Interviewer: The target is a EutP/PduV family GTP-binding protein from Streptococcus.

Target sequence: MKKRILVVGPGDSGKREVIQFLEGRREIKLIESIVYGSRTIYVPDSYLRSPGMKKHIIATQQNAYCIVMLLPSDRNYRVYSPNFAQVFRIPSLGVIVHHSEQLENNTTDCLLELRETGVNELIELDLEDYDTYVALLEKIKNLKEGNQ

Starting nanobody, numbered sequentially along the chain: EVQLVESGGGLVQPGGSLRLSCAASGVTSSNYMMGWFRQAPGKGREFVATHISINLFRRTNYADSVKGRFTISRDNAGNSVYLQMNSLRAEDTAVYYCLFMGFSSTDPANNGDYWGQGTQVTVSS

Backbone model:
Amino acid sequence: MKKRILVVGPGDSGKREVIQFLEGRREIKLIESIVYGSRTIYVPDSYLRSPGMKKHIIATQQNAYCIVMLLPSDRNYRVYSPNFAQVFRIPSLGVIVHHSEQLENNTTDCLLELRETGVNELIELDLEDYDTYVALLEKIKNLKEGNQ
Amino acid sequence: EVQLVESGGGLVQPGGSLRLSCAASGVTSSNYMMGWFRQAPGKGREFVATHISINLFRRTNYADSVKGRFTISRDNAGNSVYLQMNSLRAEDTAVYYCLFMGFSSTDPANNGDYWGQGTQVTVSS
């Protein structure tokens, strides 16, 4: 089976937008279970909220070459536990996600949270700025090639 | 390998000003967060002000409690950051720590978290 990009994140983290971009199509069906696309693996946000469900995310890495961890900058709670990224044997990319209509956000808090998870690399994404999606794709490509 | 030295703390009256400095050595990464956190007695360490340089983004962030009163800046070489603290209040009393958080896939010494020793700021009449 071709290995894919594992995409995780809470609700309103831009998972749909990111998956649409990476799959290169607007029509995607996202349900409350893990969904295998051509290039991506979607994980529902409910899997992050339940300790018992995180083991299913970890098992999914067998079909992935990297994990992309989305973190919205306007969240009001901690999404990822310390060392979350360190349990994966594949490269991890933390992505701080900004909604274009925000006048201000606290990127520092997002950096601190993602750093505590042990992510290998970190970028920012503006959901309304196409150049930031291109930068995301380039980083993912670099992770895939470095993992060879 | 990254080392941080804070200075500029002291005793000041309410309404006064102080300027903190953090000199960094060993910085080679262009991707980093650098700034100030503080810890008051009996409390956890809290964010104050940061300068962030990550890929396509250059940002400064401030805690709500200090916005409009504190200003973070850095020198032209990017090896030092400063915190200008104006209109100081008693609740600003804390040990202020400089943080460097580096992101480098090619230099492990610049892919880590480094804290300074701390400098005391006391706001008291």

Designer: All structures and effects here come from computation, not from experiment.

Interviewer: The first mutant is Phe103Trp, in the binder's CDR3. Would you keep it or drop it?

Designer: Keep it; predicted binding improves, and it becomes the running best. The phenylalanine rests against the target's Leu111 and Arg115, on a helix, and Leu122, on a strand. Tryptophan has the same partners, and its larger ring probably covers that largely nonpolar patch more fully. The gain comes even though the binder's Asn111 loses a hydrogen bond to Arg115.

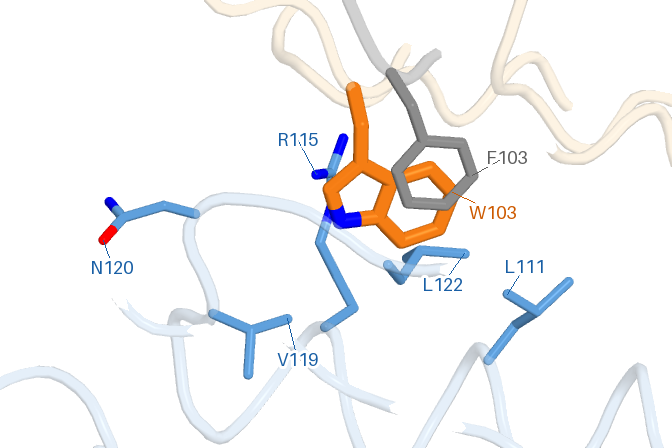
Phe103Trp beside the target's Leu111, Arg115 and Leu122, with the old side chain gray, the new one orange and target residues blue. Here and below, any dashes link polar atoms that lie close in one sampled model; the description keeps to bonds found in a majority of the models.

Interviewer: Is it true that Met101Asp/Gly102Tyr/Trp103Tyr, all in CDR3, would leave binding unaffected?

Designer: No, predicted binding drops sharply, with no reliable placement on the target. In the running best, all three positions engage the target's Arg115: Met101 and Trp103 by packing, Gly102 through a backbone hydrogen bond. The mutant swaps a greasy chain for a charge, adds bulk at the glycine and shrinks the ring. Any of these could be responsible, so I can't single one out.

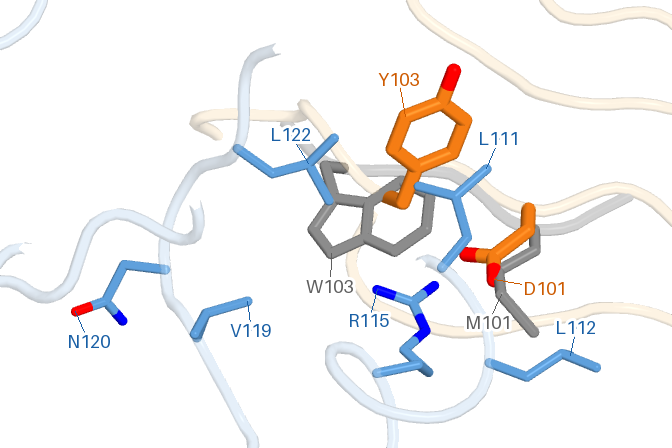
Trp103Tyr and Met101Asp, laid onto the earlier design's pose, near the target's Leu111, Leu112, Arg115 and Leu122.

Interviewer: Further along CDR3, is the binder worse after Ser105Tyr than the running best?

Designer: Yes, it is predicted to bind worse, so serine stays. Serine only grazes the target's Glu121, whereas tyrosine reaches Pro91, Asn120, Glu121, Leu143 and Gly146, and its backbone hydrogen-bonds to Glu121. New bonds also form to the target's strand. But the binder's Met33 and Ile52 lose their packing on Thr108 and Thr107, and its Asn61 loses a bond to the Thr108 backbone. The ring may shift the binder, and a wider footprint need not mean a better fit.

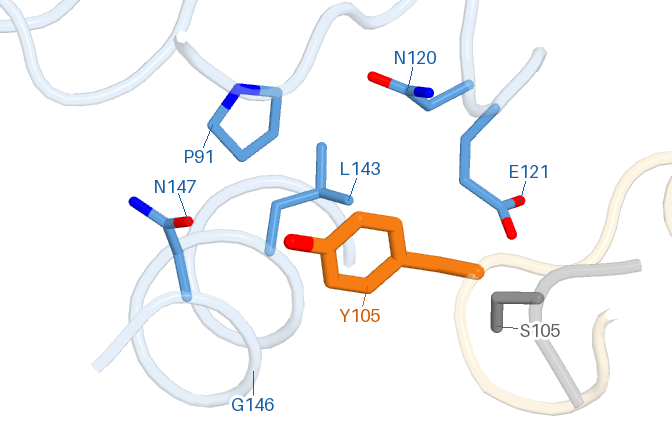
Ser105Tyr with the target's Pro91, Asn120, Glu121, Leu143 and Gly146.

Interviewer: What about Ile54Leu in CDR2: keep or drop?

Designer: Either way; predicted binding hardly shifts, and the running best keeps isoleucine. It lies along the target's Leu122, Ile123 and Glu124. Leucine, equally hydrophobic but branched differently, holds on to Leu122 and Glu124 and lets go of Ile123. Elsewhere the binder gains contacts with the target's Leu103 and Glu121 and loses some at Thr107 and Thr108, which looks like an even trade.

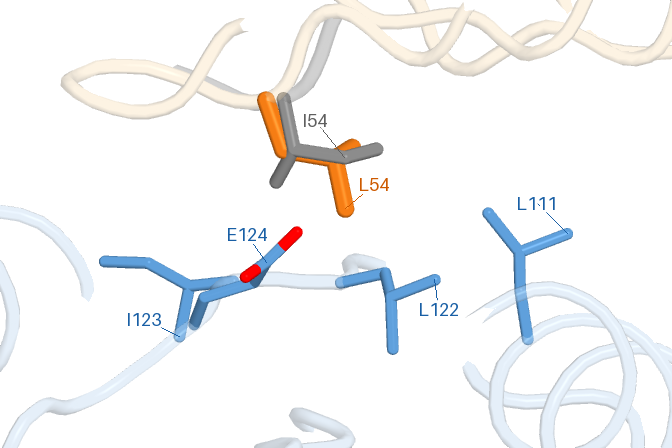
Ile54Leu alongside the target's Leu122, Ile123 and Glu124.

Interviewer: Would Gly112Pro, in CDR3, leave binding as it is?

Designer: No, binding is expected to fall a long way, and no convincing complex emerges, so glycine stays. The backbone of the binder's Gly112 hydrogen-bonds to the target's Arg115. Proline's ring restricts the angles a backbone can take, and it may deny the loop the shape that this bond needs.

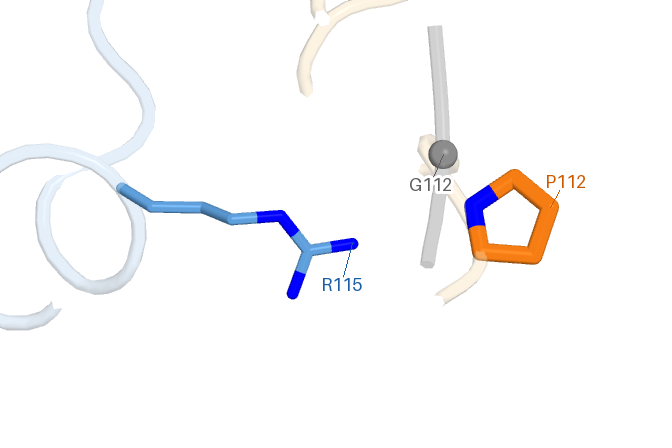
Gly112Pro near the target's Arg115.

Interviewer: Does Ser105Leu make a worse binder than the running best?

Designer: No, it is predicted to bind about the same, and it isn't carried forward. In place of serine's faint touch on the target's Glu121, leucine finds a hydrophobic partner in Leu143. A few contacts appear elsewhere, and those at Thr107 and Thr108 survive, unlike with tyrosine. I infer that this position is peripheral, with room for a medium side chain but little reward for it.

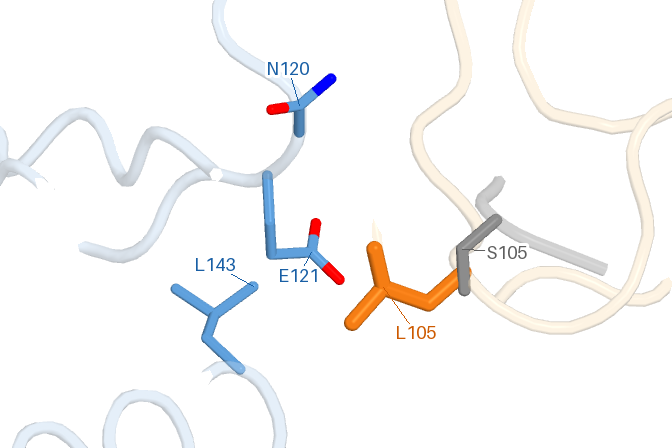
Ser105Leu with the target's Asn120, Glu121 and Leu143.

Interviewer: Would you keep or drop Arg59Asn/Trp103Tyr/Ser105Lys?

Designer: Drop it; predicted binding suffers badly, and the binder's position becomes uncertain. Its Arg59, in CDR2, normally lies against the target's His98 and Thr107 and forms a salt bridge with Glu124. Asparagine is too short and neutral to do the same. Tyrosine also offers less ring surface than Trp103, while lysine brings a charge to the edge of the site. Losing the salt bridge is a plausible cause, but it isn't tested separately.

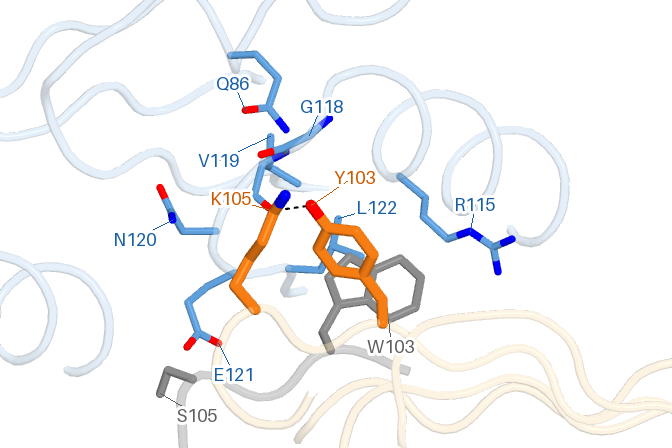
Trp103Tyr and Ser105Lys near the target's Arg115, Asn120, Glu121 and Leu122.

Interviewer: Is it true that binding would be unaffected by Gly102Lys?

Designer: No, it drops steeply in the prediction, leaving no trustworthy pose, and the change is discarded. Gly102 bonds to the target's Arg115 through its backbone, between the binder's Met101 and Trp103, which both press on that arginine. There may be no room for a side chain, or the loop may need glycine's flexibility. Either would also fit the earlier mutant containing Tyr102. Lysine's positive charge could add repulsion.

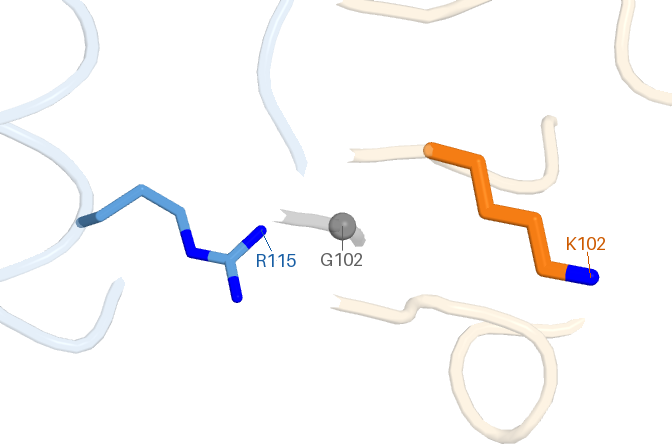
Gly102Lys next to the target's Arg115.

Interviewer: Is the binder worse after Met33Arg/Ile52Gly/Gly112Phe, one change in each CDR?

Designer: Yes, far worse by prediction, with no dependable binding arrangement, so none of these is kept. In the running best, Met33 covers the target's Thr108, Leu111 and Leu112, and Ile52 covers Thr107, Thr108 and Leu111. Arginine brings charge to that mostly nonpolar helix face, and glycine strips packing away. Phenylalanine meanwhile adds bulk where the backbone meets Arg115. The blame can't be divided among them.

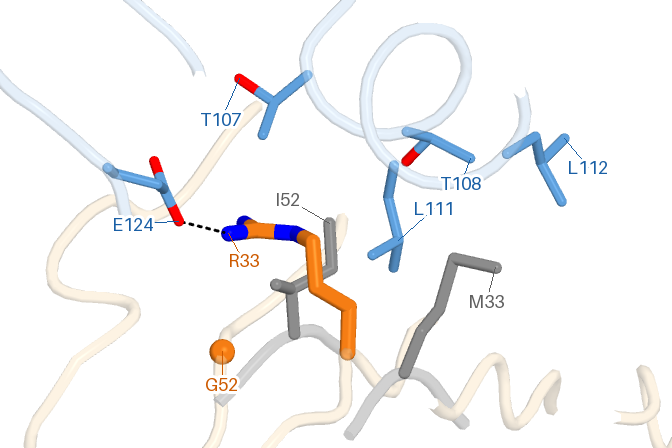
Met33Arg and Ile52Gly facing the target's Thr107, Thr108, Leu111 and Leu112.

Interviewer: Keep or drop Trp103Ile?

Designer: Drop it; modelled binding suffers heavily, and the binder no longer settles convincingly on the target. Isoleucine is hydrophobic, but it is short and branched, and probably can't span the target's Leu111, Arg115 and Leu122 as a flat ring does. With tryptophan ahead of phenylalanine and isoleucine far behind, broad aromatic surface seems to be what counts.

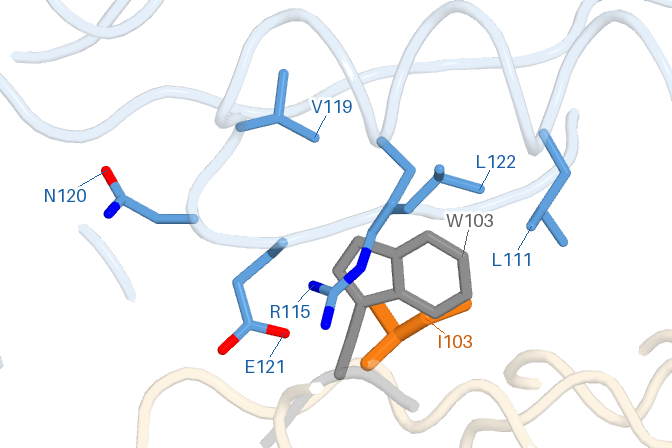
Trp103Ile among the target's Leu111, Arg115, Glu121 and Leu122.

Interviewer: Would Gly112Arg leave binding unaffected?

Designer: No, predicted binding rises, and this is the new running best. Arginine keeps the backbone hydrogen bond to the target's Arg115, and the binder's Asn55 gains one to the backbone of Leu122. The new side chain has no evident partner, so the contacts don't fully explain the gain. Glycine clearly isn't required here, which suggests that proline's trouble lies in its backbone constraint.

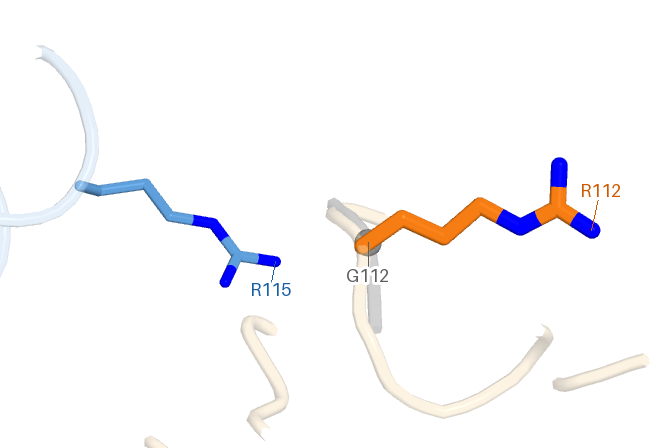
Gly112Arg by the target's Arg115.

Interviewer: Is the binder worse after Met101Leu than this running best?

Designer: Yes, it is expected to bind worse, so the running best keeps methionine. Both side chains lean on the target's Arg115, and the differences lie elsewhere. The binder's Met33 comes away from Thr108, and its Asn55 and Asn61 lose their bonds to the backbones of Leu122 and Thr108. Branched leucine may seat the binder a little differently from flexible methionine in this setting.

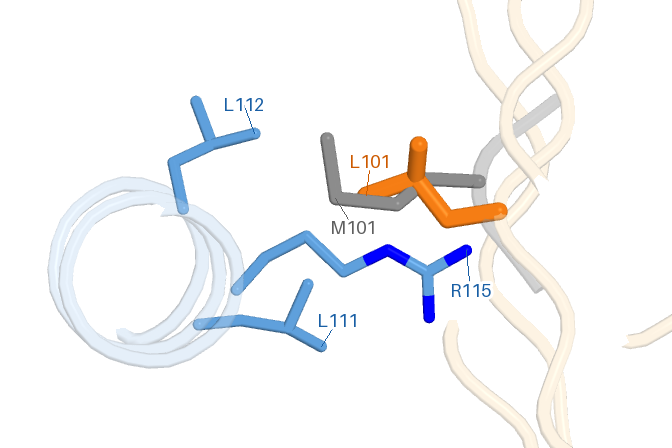
Met101Leu near the target's Leu111, Leu112 and Arg115.

Interviewer: Would you keep or drop Ile54Leu/Met101Leu/Asn110Gln?

Designer: Keep it; predicted binding improves, and all three changes enter the running best. Leu54 again sits on the target's Leu122 and Glu124, and Leu101 on Arg115. In CDR3, Asn110 has no consistent partner, while the longer glutamine just brushes Arg115. The binder's Leu56 now reaches Ala135, Arg59 bonds to the Leu103 backbone and Trp103 extends to Glu121, although some contacts with Thr107, Thr108 and Leu122 go.

Interviewer: Does the glutamine get the credit?

Designer: Not on this evidence, since it is never tried alone. Singly, Ile54Leu is predicted to be neutral on an earlier design and Met101Leu to be harmful. The lesson is that changes judged separately may not foretell a combination.

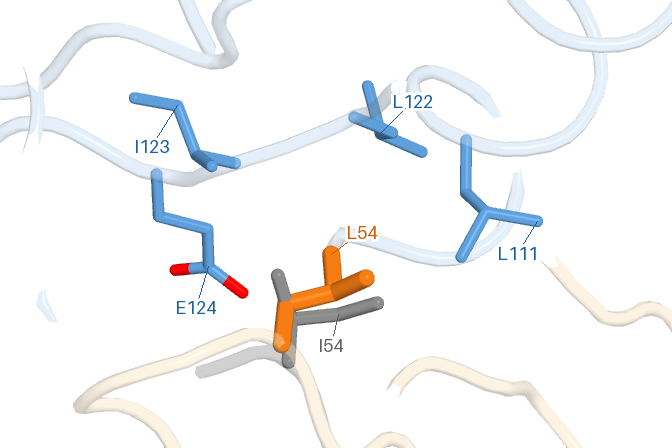
Ile54Leu against the target's Leu111, Leu122, Ile123 and Glu124.

Interviewer: Is it true that Leu101Ser would leave binding unchanged?

Designer: No, computed binding drops greatly, and leucine stays. Serine replaces packing on the target's Arg115 with a hydrogen bond to it. The binder's Met33 and Ile52 regain some helix contacts, but its Arg112 loses the backbone bond to Arg115, and its Asn61 loses a bond to Thr108. A sizeable nonpolar side chain probably steadies the target's arginine for its other partners, which a small polar one may not manage.

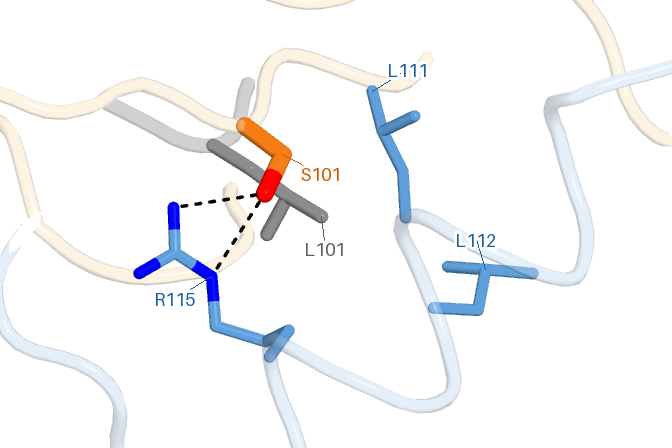
Leu101Ser with the target's Leu111, Leu112 and Arg115.

Interviewer: Is the binder worse after Thr50Gly/Leu54Tyr/Ser105Gly than the running best?

Designer: Yes, it is predicted to be much worse, with no credible docked position, so the running best stands. Thr50, in CDR2, hydrogen-bonds to the target's Thr108, and glycine has no hydroxyl to do that. Tyrosine may be too bulky for leucine's place on Leu122 and Glu124, and glycine at 105 may loosen CDR3 while giving up only a light touch on Glu121. Their separate effects are unknown.

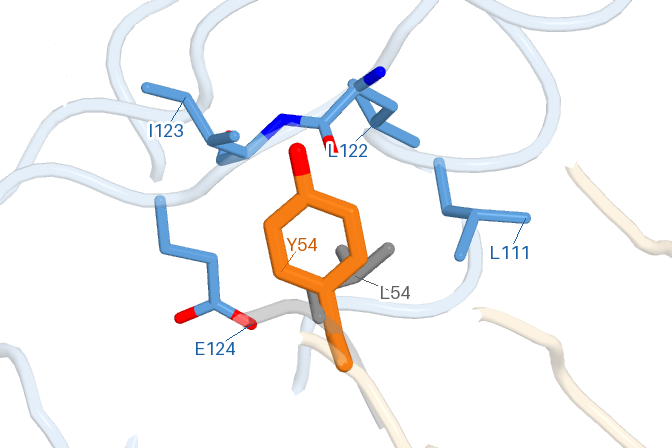
Leu54Tyr, laid onto the earlier design's pose, beside the target's Leu111, Leu122, Ile123 and Glu124.

Interviewer: Which design is best overall?

Designer: The one carrying Ile54Leu/Met101Leu/Phe103Trp/Asn110Gln/Gly112Arg. It is predicted to bind far better than the starting nanobody, with a confidently modelled interface.

Final sequence: EVQLVESGGGLVQPGGSLRLSCAASGVTSSNYMMGWFRQAPGKGREFVATHISLNLFRRTNYADSVKGRFTISRDNAGNSVYLQMNSLRAEDTAVYYCLFLGWSSTDPAQNRDYWGQGTQVTVSS

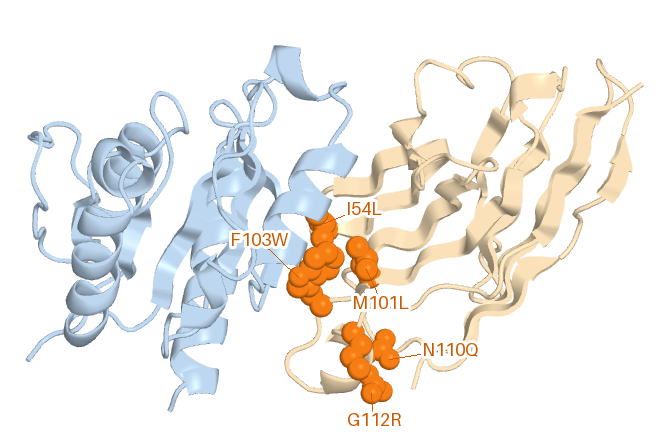
The whole final complex, with the target pale blue, the binder pale orange and the side chains that differ from the start as orange spheres.

Interviewer: What does this target want from a binder?

Designer: The predictions favor a CDR3 that wraps the target's Arg115. That means a large aromatic at binder position 103, best tryptophan, and glycine at 102. Position 101 suits methionine or leucine, depending on the other changes. The backbones of 102, 111 and 112 supply hydrogen bonds, with arginine preferred at 112, and Asp113 supplies a salt bridge.

On the target's helix, the modelled interface has the binder's Met33, Phe37, Phe47 and Ile52 covering Thr108, Leu111 and Leu112, while Thr50 and Asn61 hydrogen-bond to Thr108. Along the target's strand, it has leucine or isoleucine at 54, with Phe57 and the Arg59 salt bridge at Glu124. Apart from 54, these positions are changed only in groups or not at all, so their individual importance is less certain.

The predictions argue against proline at 112, lysine at 102, a small polar residue at 101, isoleucine at 103 and tyrosine at 105. Above all, they favor preserving the packing and backbone bonds around the target's Arg115 over adding contacts at the rim.